The target is a DsrE-like sulfur relay protein from Syntrophoarchaeum, or possibly one domain of it. The site is a helical surface bordered by loops, with a mix of oily and charged side chains. The binder is a 119-residue nanobody whose three variable loops are CDR1, CDR2 and CDR3.

Target sequence: MHELVFVIRDGFANSFNGTMMAASNLKQKGFDTAVVLVEEALAAVSKDIFRLSPLLEEDRDMIFSSWEKKGRPTDIKGLIKMAKDAGVAIYACKAWVENLGITELPEGVEVIEMPEFYEMLAHARTVIGSI

Starting binder: QVQLAETGGGLVQPGGARTLSCAASESIFDLDSIGWYRQAPGKPRELVAEIVFMGLILYGDSLKGRFTISRDNAANTVNLQMNNLAPEDTALYYCNAMIYIGGEWKEYWGQGTQVTVSS

Structure prediction before any mutation:
């Protein structure tokens, strides 16, 4: 289905930012990109937590100021909107939606059934972890 | 607003070379992409070469090796070196930039510079 599949496993703001920027920019240039949210990434989305990884969190103000100066989103919903506006397909892994008891997801995030998810991974030209 | 200004167009003999330059009103490092497209009469606009976030370079099909895109940080320009030009390369060459700012993807185009390769 999709040519490039990014899987965000961790719940760090830096992973969301890097992955959504890469997926969006590549989509704009004709690559068929998708993002799949699993584990801690879904937990962060569900709880609306947007924290940098521990090493980067000490520089939070500097990093977020840099993002804001460039007009980049500094929240999960903003990053999802950016990627959706670029045409990136964004999925929540069904198993983790169930494990976490998630009843509501941000607009633009679709639940993907496990067989469809595995088929997507098996047929993608490239599967990329968080960047 | 991002303003883009192309220079370097003109007449070229087959087999010749030419460098196009695109000057940007904003720092080229603040853009999500900047590059070159071209449009021949009666044909759709097509990618020539582009620098995308983190320095990734994309070339249009079969143009790699003949055309090279680079940034000049001091001049704040993006340059297109075109080698071994052929009549099929005759087109209006446009500078293009994209940026995500203010919650929107925004796209900017220059006025274009004509490159004509005599048959």
């Amino acid at each position: 289905m999709h040519e490039l599949v990014f899987v965000i496993r961790d719940g760090f703001a830096n992973s969301f930012n890097g992955t959504m920027m890469a997926a969006s920019n590549l989509k704009q240039k004709g690559f068929d990109t998708a993002v799949v949210l699993v584990e801690e990434a879904l937990a962060a989305v569900s709880k609306d937590i947007f924290r940098l990884s521990p090493l980067l969190e000490e520089d939070r103000d500097m990093i977020f100021s840099s993002w804001e100066k460039k007009g980049r989103p500094t929240d999960i919903k903003g990053l999802i909107k950016m990627a959706k506006d670029a045409g990136v397909a964004i999925y929540a892994c069904k198993a983790w939606v169930e494990n976490l008891g998630i009843t509501e997801l941000p607009e633009g995030v679709e639940v993907i059934e496990m067989p469809e998810f595995y088929e997507m991974l098996a047929h993608a030209r490239t599967v990329i972890g968080s960047i | 607003q991002v303003q883009l200004a192309e220079t370097g167009g003109g007449l070229v003999q087959p087999g010749g070379a030419r460098t196009l330059s695109c000057a940007a009103s904003e720092s080229i490092f603040d853009l999500d992409s900047i590059g070159w497209y071209r449009q021949a009469p009666g044909k759709p606009r097509e990618l020539v070469a582009e620098i995308v976030f983190m320095g990734l370079i994309l070339y249009g099909d079969s143009l790699k090796g003949r055309f090279t895109i680079s940034r000049d940080n001091a001049a704040n320009t993006v340059n297109l070196q075109m080698n071994n030009l052929a009549p099929e390369d005759t087109a209006l060459y446009y500078c293009n930039a994209m940026i995500y700012i203010g919650g929107e993807w925004k796209e900017y185009w220059g006025q274009g510079t004509q490159v004509t390769v005599s048959s």

Residues are numbered sequentially along each chain, without an antibody numbering scheme. Every structure and binding outcome here is computed, not measured. Each candidate carries one or two swaps in the binder and is compared with the template, the best design up to that point.

Say we engineer Y100R + W105E into the binder. Gain, loss, or no real change in predicted binding?

Result: A predicted loss. In the template's CDR3, Tyr100 rests against the target's Pro73 and Met82. Binder Trp105 covers target Ser24, Met82, Asp85 and Ala86 and hydrogen-bonds to the Met82 backbone. The candidate cannot be placed reliably. Charged side chains probably suit this largely nonpolar patch less well than rings, though either swap could be responsible.

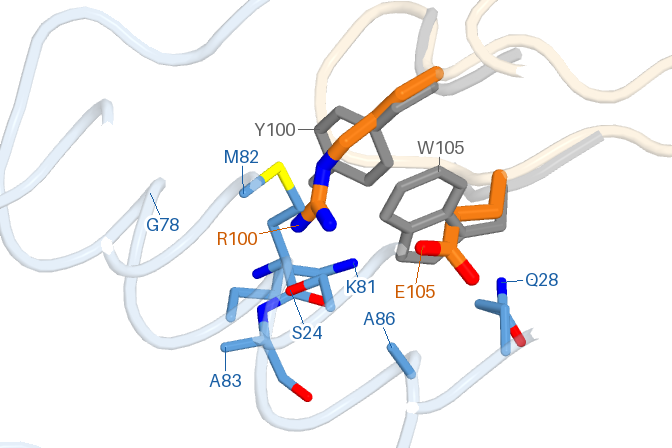
Y100R + W105E laid onto the template's pose near target Ser24, Met82 and Ala86, with old side chains gray, new ones orange and target residues blue. These views use one predicted model apiece and draw its polar contacts as dashes; only those that persist from model to model count as bonds in the text.

Would Y100L strengthen the binder's predicted grip on the target?

Result: No, the predicted grip weakens. Leucine keeps the position hydrophobic, but no dependable pose emerges. Greasiness alone seems a poor substitute for the broad ring that tyrosine lays against target Pro73 and Met82.

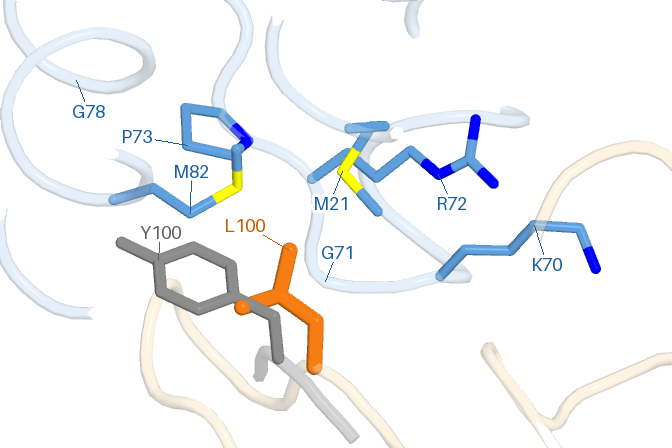
Y100L with target Met21, Pro73 and Met82.

Does S33A hurt predicted binding?

Result: Yes, it is predicted to hurt. The binder's Ser33, in CDR1, hydrogen-bonds to target Lys29. Alanine lacks the hydroxyl, and the candidate's placement becomes uncertain, which suggests that this small polar group is useful here.

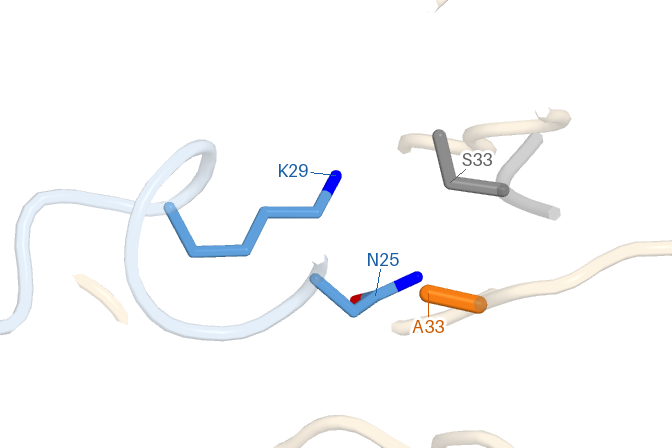
S33A with target Asn25 and Lys29.

Is the V52F candidate expected to be a poorer binder than the template?

Result: No, it is predicted to be a far better one, and it becomes the template. In CDR2, Val52 packs only against target Asn25, whereas phenylalanine spans Asn25, Leu26 and Lys29. The ring probably fills space along the helix that valine cannot reach.

The pose also shifts. Binder Asp61 gains a salt bridge to target Arg125, binder Met98 meets target Lys29, and binder Tyr100 reaches target Met21. Meanwhile the binder's Ser33 loses its bond to Lys29, and its Phe53 leaves target Ala22 and Asn25. The gain may therefore owe something to the whole rearrangement.

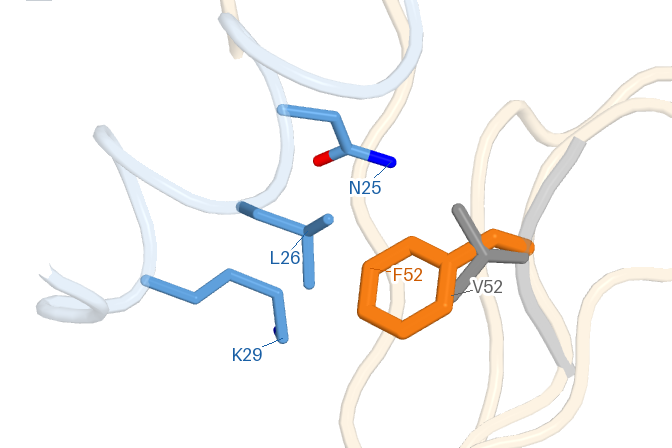
V52F with target Asn25, Leu26 and Lys29, the earlier binder laid onto the new pose.

Suppose we introduce F52R + G103R. Is a gain, a loss or no real change expected?

Result: A large predicted loss, with no trustworthy pose. Arginine replaces the ring lying on target Asn25, Leu26 and Lys29, and also the CDR3 glycine that grazes target Lys70 and Gly71. Both swaps bring positive charge near a target lysine, so repulsion is plausible, but their effects cannot be separated.

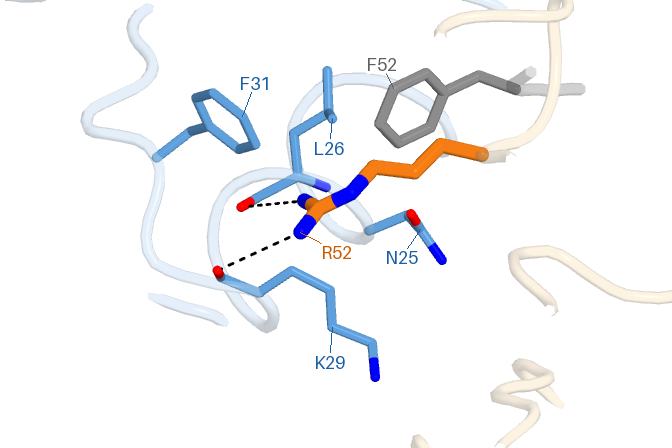
F52R with target Asn25, Leu26, Lys29 and Phe31.

Would S33N tighten the modelled grip?

Result: No, the modelled grip is much weaker. In this template, binder Ser33 hydrogen-bonds to target Asn25. Asparagine can form hydrogen bonds too, yet the candidate finds no convincing position. Together with the alanine result, this suggests that both size and polarity matter here.

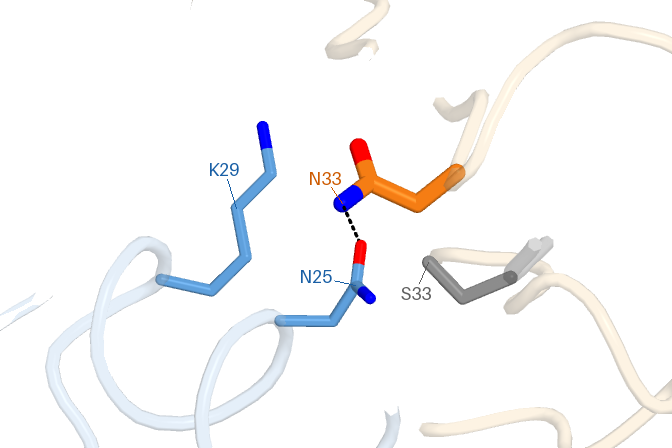
S33N with target Asn25 and Lys29.

Does F52V + M54N harm the binding prediction?

Result: Yes, predicted binding suffers badly and the pose is uncertain. Returning to valine removes the ring from target Asn25, Leu26 and Lys29, undoing the earlier gain. Asparagine also puts a polar group where the binder's Met54, in CDR2, brushes target Ile131, but its share of the loss is unknown.

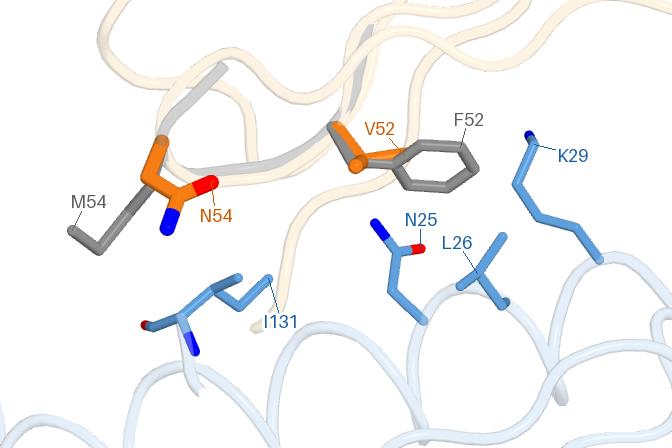
F52V + M54N laid onto the template's pose, with target Asn25, Leu26, Lys29 and Ile131.

Is the Y100Q candidate a poorer predicted binder than the template?

Result: Yes, it is predicted to be poorer. Binder Tyr100 now lies against target Met21, Gly71, Arg72 and Met82, and glutamine keeps only Met21. A slim, flexible side chain apparently cannot bridge the helices and the loop as a flat ring does.

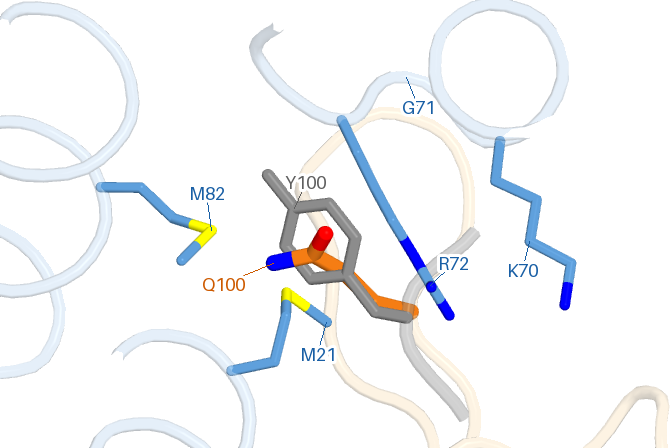
Y100Q with target Met21, Gly71, Arg72 and Met82.

Say we build in D32Y + Y100E. Does predicted binding rise, fall or hold steady?

Result: It is predicted to fall sharply, and no reliable pose remains. In the template, CDR1's Asp32 forms a salt bridge with target Arg72 and a backbone hydrogen bond to target Asn25. Tyrosine cannot make that salt bridge, while glutamate at binder position 100 removes the ring from target Met21 and Met82. Either change could be costly.

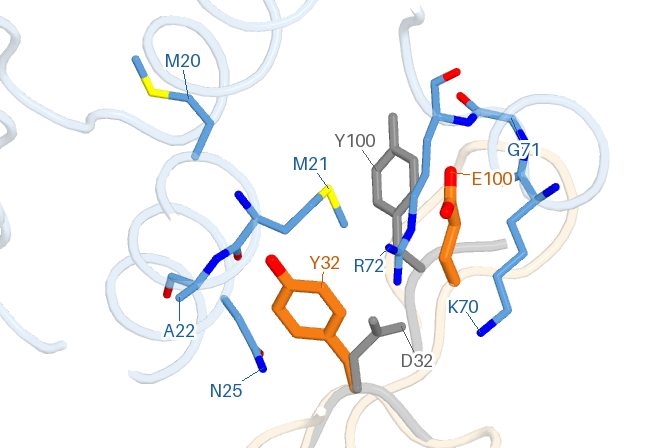
D32Y + Y100E laid onto the template's pose, with target Met21, Asn25 and Arg72.

Would L58R + Y100I give a stronger predicted hold?

Result: No, the predicted hold is far weaker. The binder's Leu58, in CDR2, sits against target Leu26, an oily neighbor that probably suits arginine poorly. Isoleucine, like leucine before it, lacks the ring at binder position 100. With both swaps present and no firm placement, the blame cannot be divided.

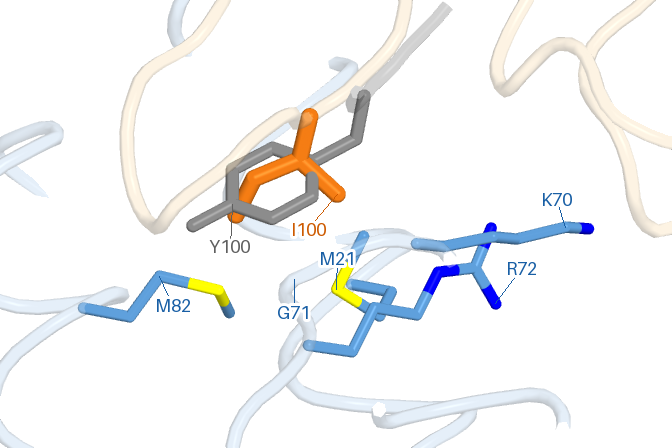
Y100I with target Met21, Gly71, Arg72 and Met82.

Does L56V hurt binding in the model?

Result: Yes, modelled binding drops steeply. Binder Leu56, in CDR2, reaches Ile128 on a target strand. Valine is shorter and branches closer to the backbone, so it may fall short or alter the loop's shape. The candidate's pose is too uncertain to tell which.

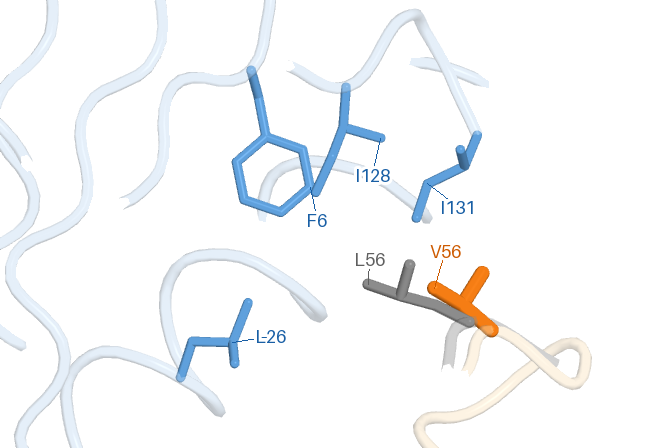
L56V laid onto the template's pose, with target Phe6, Leu26, Ile128 and Ile131.

Is the M54F candidate predicted to bind more poorly than the template?

Result: No, it is predicted to bind better, and it takes over as the template. Where methionine only skims target Ile131, phenylalanine nestles among Phe6, Ala22, Leu26 and Ile131. These form a hydrophobic pocket between helix and strand, which a rigid ring seems to fill well.

Elsewhere, binder Phe52 adds target Phe31, and binder Phe53 regains target Ala22. Binder Gly103 gains a backbone-to-backbone hydrogen bond with target Lys70, while binder Asp30 loses its backbone bond to that lysine.

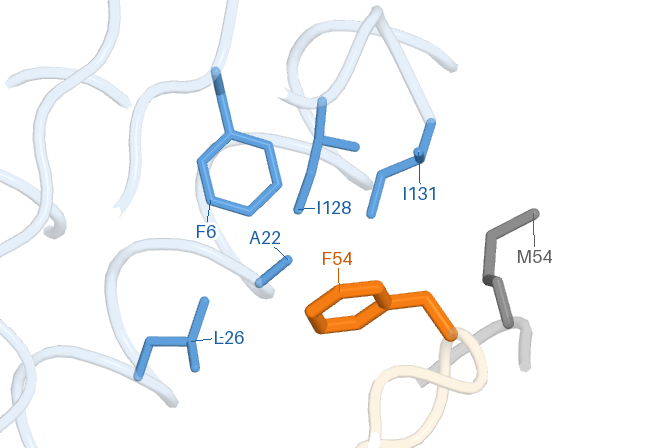
M54F with target Phe6, Ala22, Leu26 and Ile131.

Suppose the binder receives D30M + Y100W. Gain, loss, or no real change in the prediction?

Result: No real change is predicted, so the template stays. Binder Tyr100 contacts target Met21, Arg72 and Met82. Tryptophan keeps these, extends to Lys70 and Gly71, and hydrogen-bonds to the backbone of both. In CDR1, Asp30 is only just in touch with target Lys70, and methionine makes no lasting contact. A larger ring appears to be tolerated, although the two swaps could be offsetting each other.

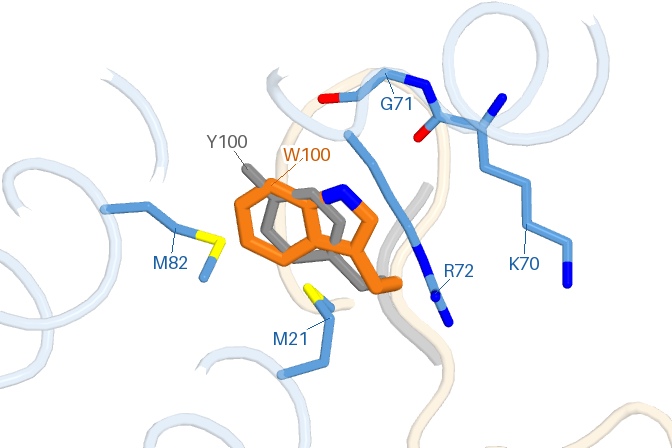
Y100W with target Met21, Lys70, Gly71, Arg72 and Met82.

Would L58I + I101D strengthen the computed grip?

Result: Yes, the computed grip strengthens, and both swaps pass into the template. Binder Leu58 now rests on target Phe31, and isoleucine does the same. In CDR3, Ile101 grazes target Lys70, while aspartate lightly touches Lys69 and Lys70. A negative charge near these lysines may help, but the contacts change too little to explain the gain, and neither swap is tested alone.

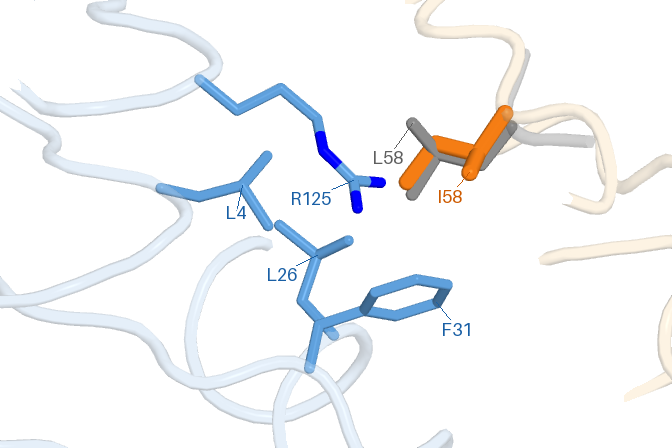
L58I with target Leu4, Leu26, Phe31 and Arg125.

Does N96H hurt the expected binding?

Result: Yes, expected binding is far worse. The binder's Asn96, in CDR3, hydrogen-bonds to target Lys29. Histidine keeps that bond and adds packing against the lysine. However, binder Glu107 loses its salt bridge to Lys29, and binder Phe52 loses target Phe31. The bulkier ring probably crowds a closely fitted network, gaining contact at its neighbors' expense.

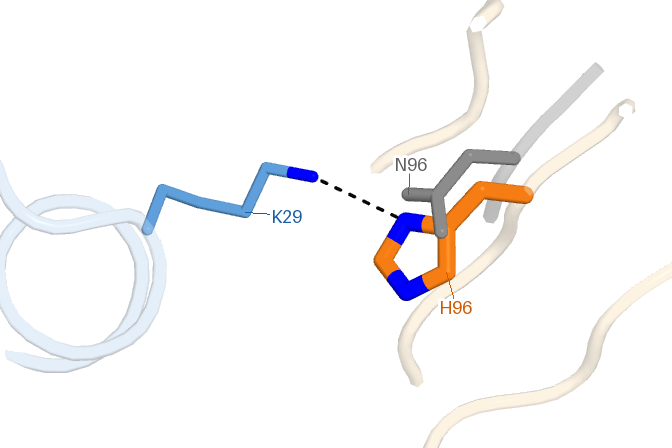
N96H with target Lys29.

Is the I58E candidate a poorer predicted binder than the template?

Result: No, it is predicted to be about equivalent, and isoleucine stays. Glutamate still packs against target Phe31 and adds a salt bridge to target Arg125. The cost of drawing a charge away from water may cancel what the bridge offers.

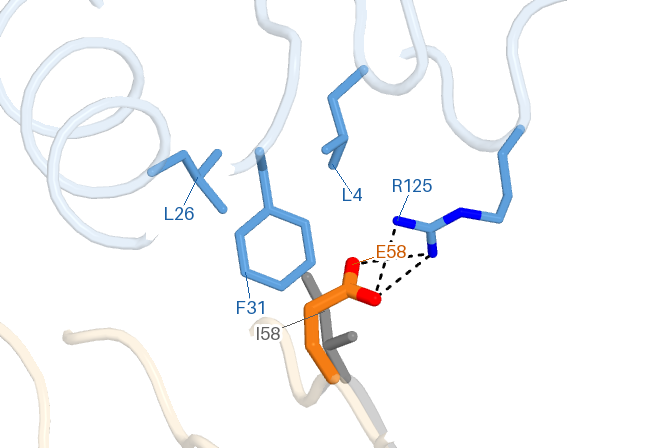
I58E with target Phe31 and Arg125.

Say we make S33P + G103E. Gain, loss, or no real change in modelled binding?

Result: A large modelled loss, without a credible pose. Binder Ser33 now makes only light contact with target Asn25 and Lys29, but proline removes its hydroxyl and constrains the backbone. Binder Gly103 bonds backbone to backbone with target Lys70, perhaps in a shape that glutamate adopts less easily. Either swap might distort its loop.

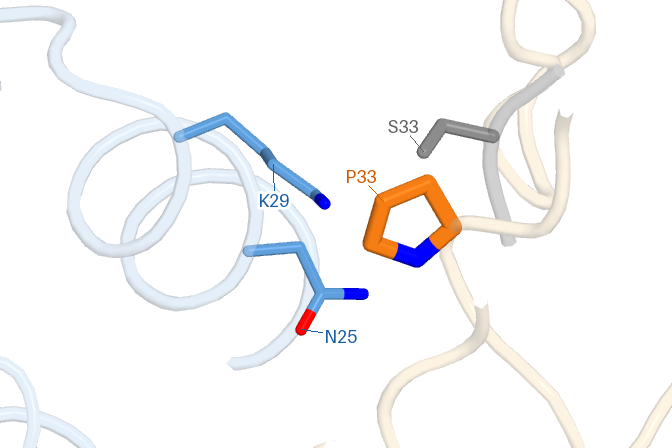
S33P with target Asn25 and Lys29.

The best design overall carries V52F + M54F + L58I + I101D. It is predicted to bind far better than the starting design, and its modelled interface is confident.

Final binder: QVQLAETGGGLVQPGGARTLSCAASESIFDLDSIGWYRQAPGKPRELVAEIFFFGLIIYGDSLKGRFTISRDNAANTVNLQMNNLAPEDTALYYCNAMIYDGGEWKEYWGQGTQVTVSS

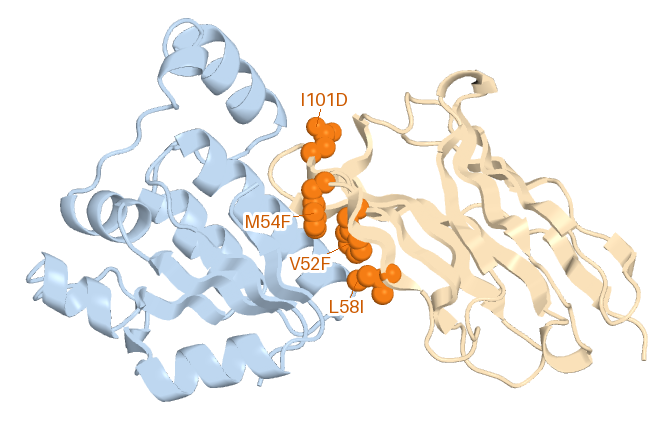
The final complex, with the target pale blue, the binder pale orange and side chains that differ from the start as orange spheres.

For this target, the predictions favor a hydrophobic CDR2. Binder Phe52 lies across target Asn25, Leu26, Lys29 and Phe31, and binder Phe54 fills the pocket beside target Phe6 and Ile131. Leucine is preferred to valine at binder position 56, while position 58 accepts isoleucine or glutamate against target Phe31.

In CDR3, they favor an aromatic ring at position 100 against target Met21, Arg72 and Met82. The best design also keeps Trp105 on the helix around target Ser24, and Gly102 and Gly103 bonded to the backbone of target Lys70, though none of these three is changed alone.

The target's positive charges are met by acidic and polar partners. Target Lys29 forms salt bridges with binder Glu50 and Glu107 and hydrogen bonds with binder Tyr37 and Asn96, while target Arg72 pairs with binder Asp32. Binder Asp101 sits near target Lys69 and Lys70, although its own contribution is unknown.

The predictions argue against replacing the binder's Ser33, giving up the rings at positions 52 and 100, or crowding target Lys29 from position 96. Every candidate that introduces arginine also fares worse, though always alongside another swap. Extra contacts do not by themselves improve predicted binding, and the clearest gains come from aromatic rings that fill nonpolar space.